# Side-chain choices in a minibinder for the molybdopterin synthase sulfur carrier subunit

The target was the molybdopterin synthase sulfur carrier subunit from Actinomycetes.

Target sequence: MAAPAVTVRYFAGARAAAGVDTETRTAGTLAELVEQVVAAHGERLERVLTACSFLVDGTQTRDRSLKLQPGVVVDVLPPFAGG

Starting binder sequence: MKLLDMDVEVDKEQGRVTFQFQFEEDGKSFSMVLETDLNGKPVLAALPNLSEKLRKKALKNAKKIAEEWVRKNLQ

Predicted starting complex, target first:
């Protein structure tokens, strides 16, 4: 079974840790996507991601079990409010 | 459209400026992110789901504010 192709866009500290602005990955859930990008980009990104939120097709989430649809755009956003 | 809050982070090593905006329009607030180069040229933006008109207005306002901020603070 082929996982869906998704676009990942990195902002601020996540961009610095990943070393790229935008890339394509194949992942069925946000958790799988996180595993892939950590494997590809390293431990610095892993640490940054613990504080990040995600915008999945315009909906902000921290639920890593979220299923991803083909062609979705995932924005990795820095923490905005101190909460 | 009103600007309620703005947070700016400059990364001179990577040549990027990250703007996090909180805007208000029609009694509702939302946030967005805009990244520019050190000259204020937009590179990437993340917005929540908004109507097409509101999205265009938010981007226009964000780009204008970012350009002015960079000019005043980095030029």
């Amino acid at each position: 079974m082929a996982a869906p192709a998704v676009t990942v866009r990195y902002f601020a500290g996540a961009r610095a840790a990943a070393g790229v602005d935008t890339e394509t990955r194949t992942a069925g859930t946000l958790a799988e996507l996180v595993e892939q990008v950590v494997a590809a980009h390293g431990e610095r990104l892993e640490r940054v991601l613990t504080a990040c939120s995600f915008l999945v097709d315009g909906t902000q989430t921290r639920d890593r079990s979220l299923k991803l649809q083909p062609g979705v755009v995932v924005d990795v956003l820095p923490p905005f409010a101190g909460g | 459209m009103k600007l309620l809050d703005m947070d700016v982070e400059v990364d001179k090593e990577q040549g990027r400026v990250t703007f996090q905006f909180q805007f208000e329009e029609d009694g509702k607030s939302f946030s967005m992110v805009l990244e520019t180069d050190l000259n204020g040229k937009p590179v990437l933006a993340a917005l929540p789901n908004l109507s097409e008109k509101l999205r265009k207005k938010a981007l226009k306002n964000a780009k204008k504010i970012a350009e002015e901020w960079v000019r005043k603070n980095l030029q």

All structures and binding outcomes here were predicted from modeled interfaces, not measured.

## Design 1

Once Thr18Trp and Ala46Tyr were made, the binder was predicted to grip far more loosely than the starting design. Binder Thr18, on strand 2, had rested against target Ala12, and binder Ala46, on strand 4, against target Phe11 and Asp75. No reliable complex emerged, perhaps because these sites lacked room for aromatic rings.

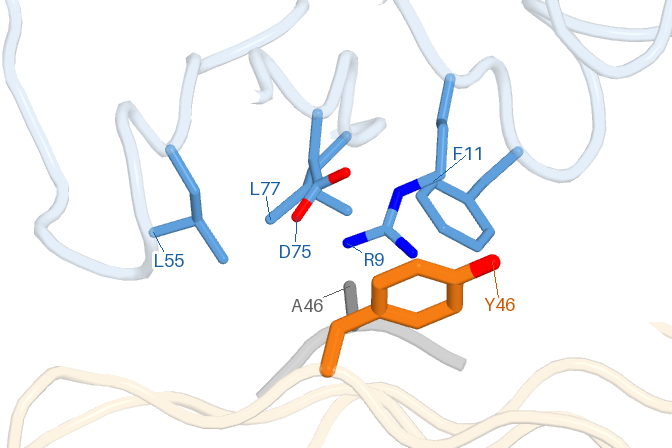
Ala46Tyr near target Phe11 and Asp75, with the old side chain gray, the new one orange and target residues blue. These views use one predicted model apiece and draw its polar contacts as dashes; the description keeps to bonds found in a majority of the models.

## Design 2

The Arg16Lys, Glu35Leu mutant was expected to bind far less avidly than the running best. Binder Arg16 and Glu35, on neighboring strands, had formed salt bridges with target Asp21 and Arg15, respectively. The variant could not be placed confidently, possibly because this charge pairing was disturbed.

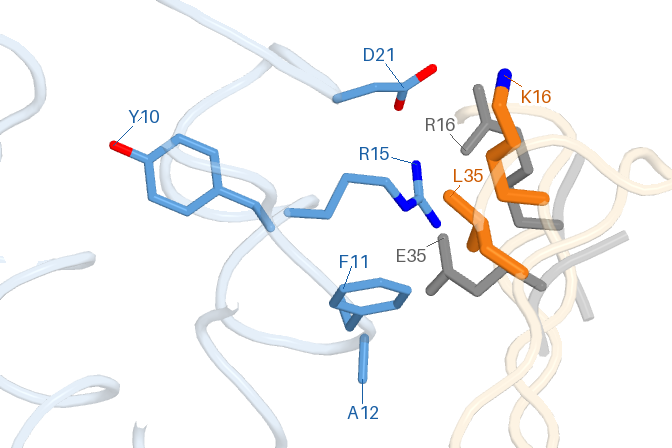
Glu35Leu and Arg16Lys near target Ala12, Arg15 and Asp21.

## Design 3

The Asp11Glu, Pro48Ala variant was predicted to be affinity-lowering. On binder strand 1, the longer Glu11 reached target Ala12 and formed a salt bridge with target Arg15, which aspartate had only grazed. Binder loop position 48 remained marginal, and binder Gln14 left target Ala16. The contacts did not readily explain the decline.

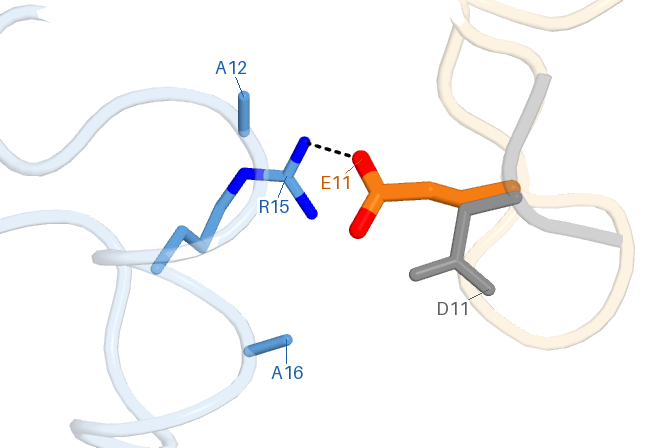
Asp11Glu near target Ala12, Arg15 and Ala16.

## Design 4

I read Phe21Pro, Leu44Met and Ala46Ser together as a predicted gain for binding. Binder Ser46 kept alanine's packing and added a hydrogen bond to target Asp75, a plausible benefit of a small hydroxyl beside a carboxylate. Binder Met44, also on strand 4, retained target Phe11 but lost Arg9. Binder Pro21 gave up a faint touch on target Phe80, which binder Ser31 now met. No substitution was isolated, and all three entered the running best.

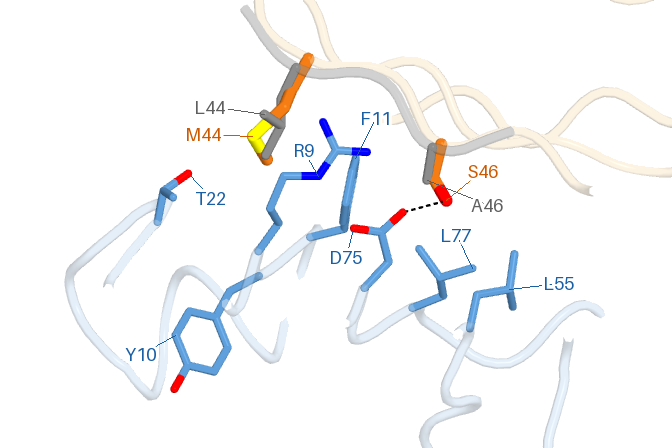
Ala46Ser and Leu44Met near target Arg9, Phe11 and Asp75.

## Design 5

With Asp7Thr and Gln22Thr, the binder was expected to bind about as tightly as the running best. Binder position 7 only brushed target Ala81 before and after, and position 22 made no lasting contact, which probably explained the tolerance. Neither substitution was kept.

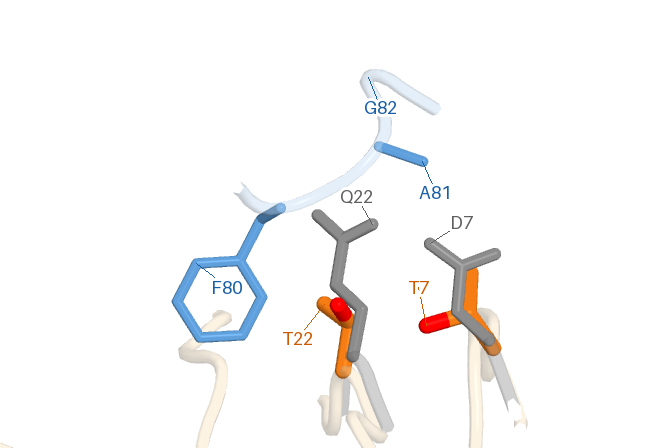
Asp7Thr and Gln22Thr near target Phe80, Ala81 and Gly82.

## Design 6

Predicted affinity after Gln20Tyr and Val33Leu stood far below that of the running best. On binder strand 2, Tyr20 still touched target Pro78 but lacked glutamine's hydrogen bond to the target Pro79 backbone, a possible cost. On binder strand 3, Leu33 kept target Phe11 and exchanged Leu77 for Pro78.

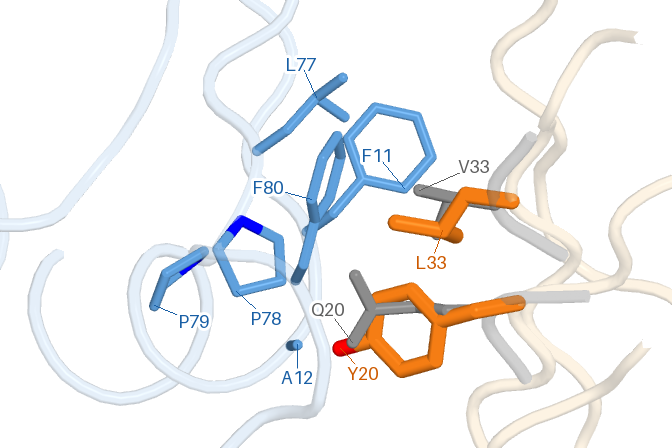
Val33Leu and Gln20Tyr near target Phe11, Leu77, Pro78 and Pro79.

## Design 7

Once Gln20Glu and Ser31Arg were made, the modeled grip was looser than that of the running best. Binder Glu20 lay against target Phe80 and lost the Pro79 hydrogen bond, plausibly because a carboxylate cannot donate to a backbone carbonyl. Binder Arg31, on strand 3, lost serine's contact with target Phe80.

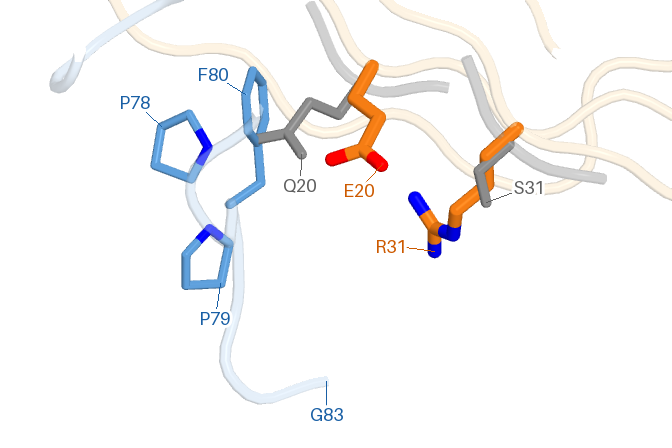
Gln20Glu and Ser31Arg near target Pro78, Pro79 and Phe80.

## Design 8

The Gln20Arg, Ser46Arg mutant was predicted to bind far less avidly than the running best. Both replaced binder residues had made hydrogen bonds, to target Pro79 and Asp75 respectively. No trustworthy placement was found. Although arginine complements aspartate in charge, it may have been too long for position 46.

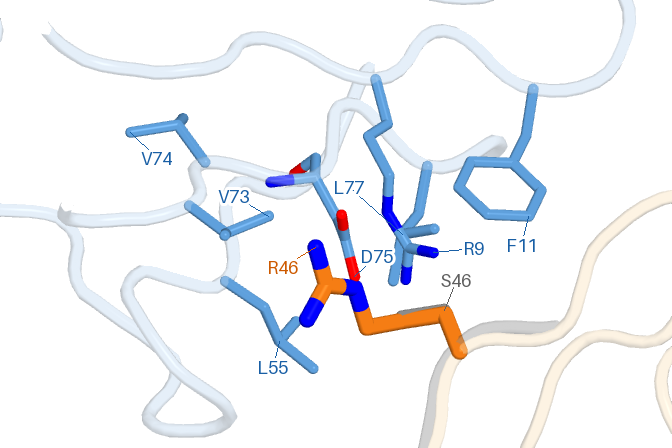
Ser46Arg, laid onto the earlier design's pose, near target Arg9, Phe11 and Asp75.

## Design 9

The Gln22Phe, Pro48Val variant was predicted to be strongly affinity-lowering. Binder Phe22 reached target Phe80, where glutamine had made no stable contact, and binder Val48 settled against target Leu55, which proline had only skimmed. These added hydrophobic contacts left the loss unexplained.

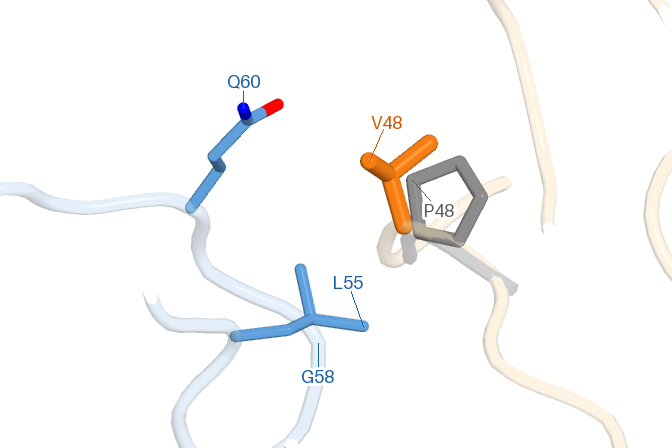
Pro48Val near target Leu55 and Gly58.

## Design 10

I took Gln14Arg with Gln20Glu as a large predicted loss. Binder Gln14, in a loop, had hydrogen-bonded to target Arg15. Arginine instead brought positive charge close to target Arg15 and Arg44, suggesting repulsion. Binder Glu20 again lacked the bond to target Pro79.

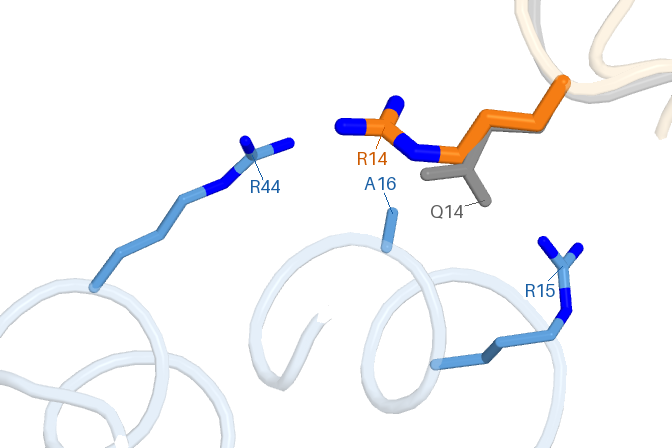
Gln14Arg near target Arg15, Ala16 and Arg44.

## Design 11

With Pro21Val and Gln22Arg, the binder was expected to bind more tightly than the running best. Both strand 2 positions went from no persistent contact to brushing target Phe80, and binder Arg22 also approached target Gly82 and Gly83. Binder Asp5 gained target Phe80, and binder Asp11 formed a salt bridge with target Arg15. Valine suits a strand better than proline, so the benefit may have been indirect. Both substitutions were carried forward.

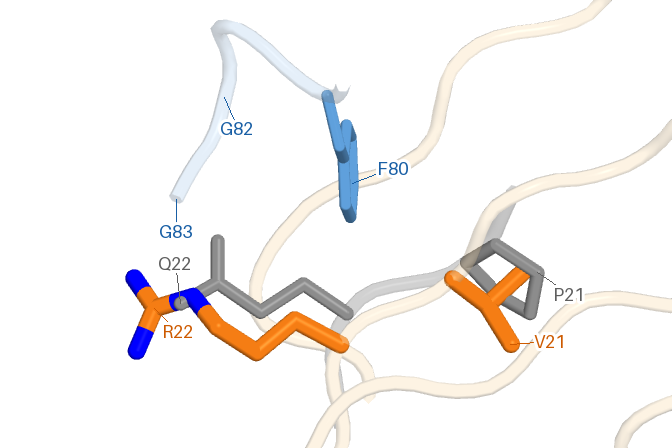
Gln22Arg and Pro21Val near target Phe80, Gly82 and Gly83.

## Design 12

Computed affinity after Arg22Asn and Met44Tyr fell far below that of the running best. Binder Met44 had lain against target Arg9 and Phe11, while binder Arg22 had skimmed the target's tail. The complex became uncertain; a rigid ring may have fitted poorly where a flexible chain had been.

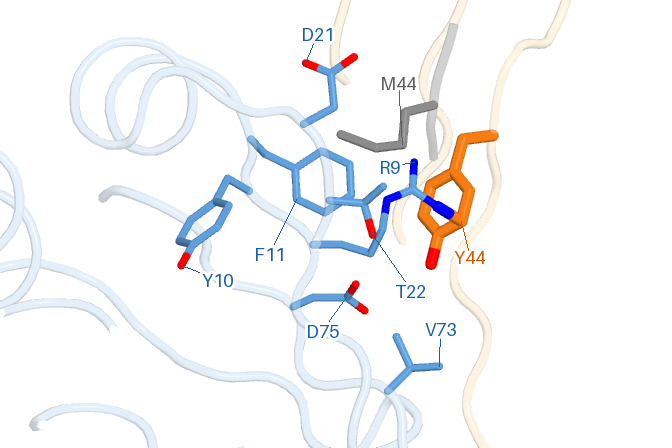
Met44Tyr near target Arg9, Phe11 and Asp21.

## Design 13

Once Arg16Lys, Arg22His and Val33Pro were made, the predicted grip was far looser than that of the running best, with no dependable binding arrangement. Binder Val33 had covered target Phe11 and Leu77, and proline may have disrupted its strand. The arginines facing target Asp21 and the target's tail were also gone, so the cause stayed open.

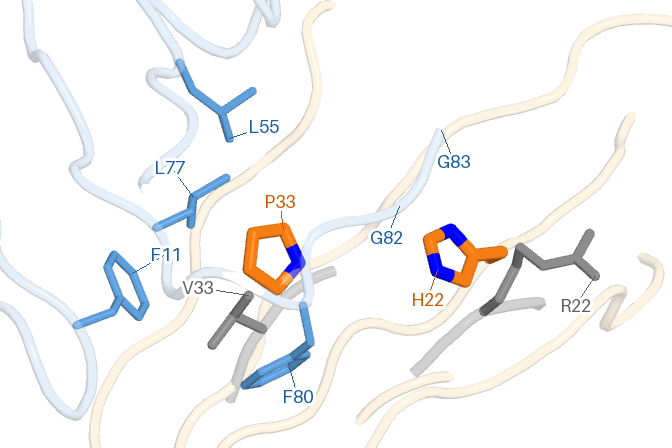
Val33Pro and Arg22His near target Phe11, Leu77 and Phe80.

## Design 14

The Asp5Ser, Gln20Val, Met44Thr mutant was expected to bind far less avidly than the running best. Binder Ser5 lost target Phe80 and Gly82, binder Val20 met target Leu77 and Phe80 without the Pro79 bond, and binder Thr44 lost target Phe11. The binder shifted, suggesting that the shorter side chains could not anchor it.

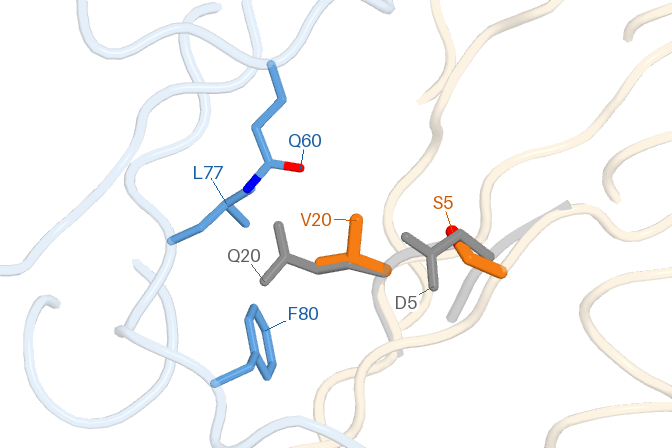
Gln20Val and Asp5Ser near target Leu77 and Phe80, with the old binder laid onto the new pose.

## Design 15

The Gln20Leu, Met44Ser, Ser46Ala variant was predicted to be strongly affinity-lowering. Binder Leu20 and Ala46 preserved their packing but could not hydrogen-bond to target Pro79 and Asp75. Binder Ser44 lost target Arg9 and Phe11. Packing at 20 and 46 apparently did not suffice, although position 44 could also have been responsible.

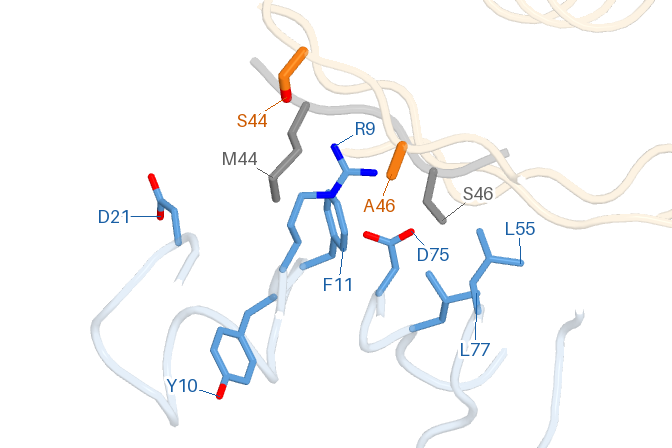
Ser46Ala and Met44Ser near target Arg9, Phe11 and Asp75.

## Design 16

I counted Gln14Val with Gln20Trp as a large predicted loss. Binder Val14 could not hydrogen-bond to target Arg15, and binder Trp20 kept target Phe80 but lost Pro78 and Pro79. Binder Asp5 and Ser31 also left target Phe80, perhaps displaced by the bulky indole.

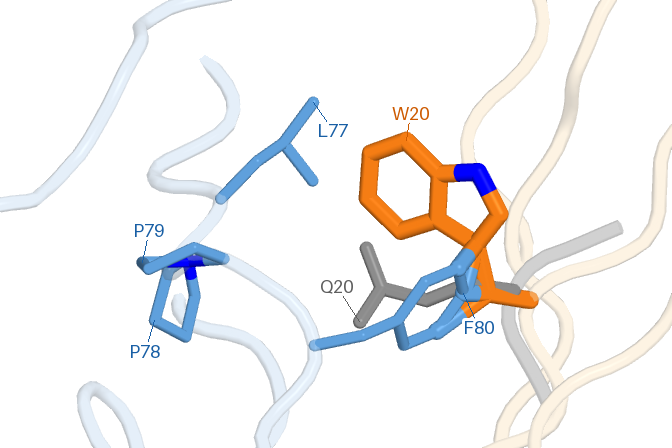
Gln20Trp near target Pro78, Pro79 and Phe80.

## Design 17

With Arg16Leu and Arg22Leu, the binder was expected to bind far less tightly than the running best. Binder Leu16 removed a like-charge pairing with target Arg15, but also the salt bridge to target Asp21. Binder Leu22 lay against target Phe80. Binder Asp11 and Gln14 lost their bonds to target Arg15, suggesting a weakened polar network.

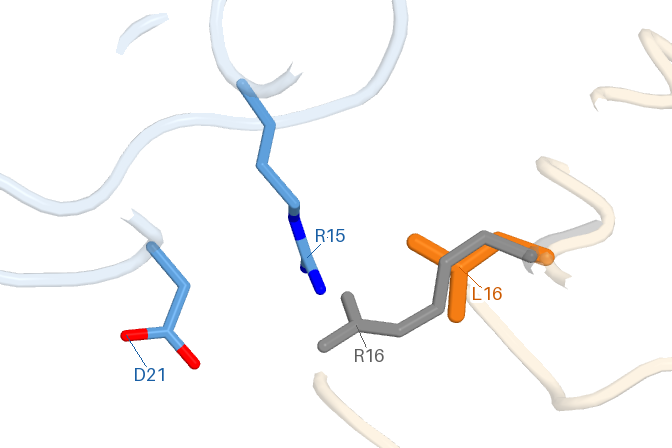
Arg16Leu near target Arg15 and Asp21.

## Design 18

Predicted affinity after Val33Leu and Met44Arg stood above that of the running best, and both were kept. Binder Arg44 retained methionine's contact with target Phe11 and hydrogen-bonded to the backbones of target Tyr10 and Asp21, which may have outweighed its proximity to target Arg15. Binder Leu33 traded target Leu77 for Pro78, as in design 6. This pointed toward Tyr20 as the liability there, although the backgrounds differed.

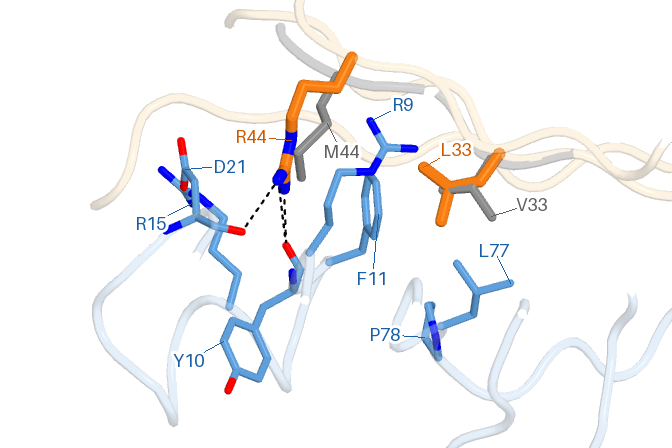
Met44Arg and Val33Leu near target Tyr10, Phe11, Asp21 and Pro78.

## Design 19

Once Ser46Glu and Pro48Tyr were made, the modeled grip was far looser than that of the running best. Binder Glu46 gained a salt bridge to target Arg9 but replaced serine's hydrogen bond to target Asp75 with likely repulsion. Binder Tyr48 reached target Leu55 and Leu77, while neighboring binder Asn49 lost its bond to target Asp57 and rearranged at Gly58.

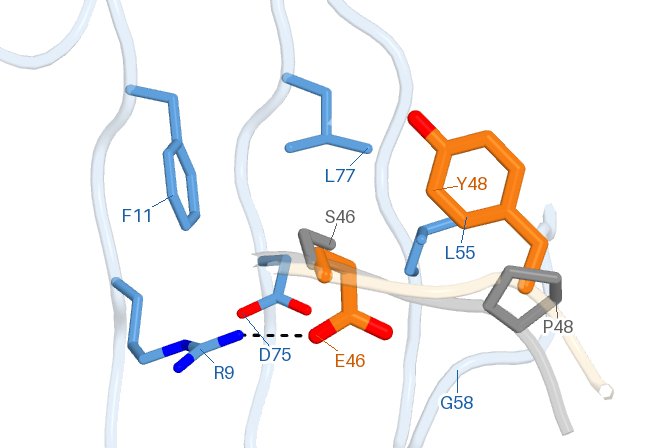
Ser46Glu and Pro48Tyr near target Arg9, Leu55, Asp75 and Leu77.

## What the predictions favored

Design 18 was the best overall, with a confidently modeled interface and far stronger predicted binding than the start. Its net substitutions were Phe21Val, Gln22Arg, Val33Leu, Leu44Arg and Ala46Ser.

Final binder sequence: MKLLDMDVEVDKEQGRVTFQVRFEEDGKSFSMLLETDLNGKPVRASLPNLSEKLRKKALKNAKKIAEEWVRKNLQ

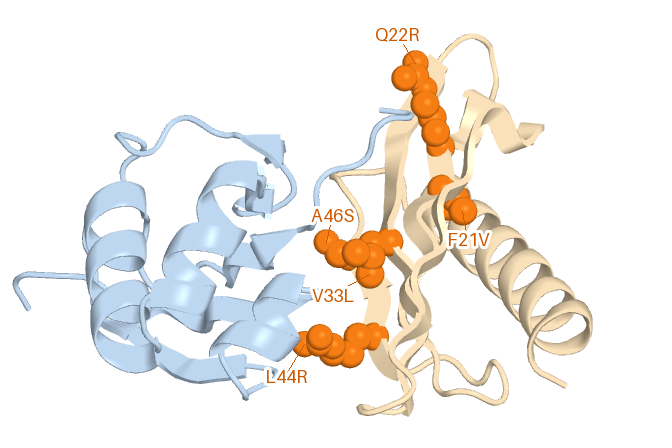
The final complex, with the target pale blue, the binder pale orange and side chains differing from the start as orange spheres.

Substitutions always came in groups, so these preferences remain inferences. Around target Phe11, the predictions favored an aliphatic residue at binder position 33, a long, flexible chain at 44, especially arginine, and a small hydroxyl at 46 to bond with target Asp75. Binder Ala45 and Asn49 secured backbone bonds to target Arg9, Asp57 and Gly58, while binder Thr18 rested on target Ala12.

Along the target's tail, the predictions favored binder Gln20, which combined packing on Pro78 and Phe80 with a hydrogen bond to Pro79; every design replacing it fared worse. Binder Arg22 and Asp5 ultimately bonded to the target Gly82 backbone, and binder Asp7 and Ser31 met target Phe80. Near target Arg15, retaining binder Gln14, Arg16 and Glu35 was preferred.

The predictions argued against bulky residues at binder positions 18 and 46, short or aromatic ones at 44, replacing Pro48, and trading hydrogen bonds for hydrophobic contact alone.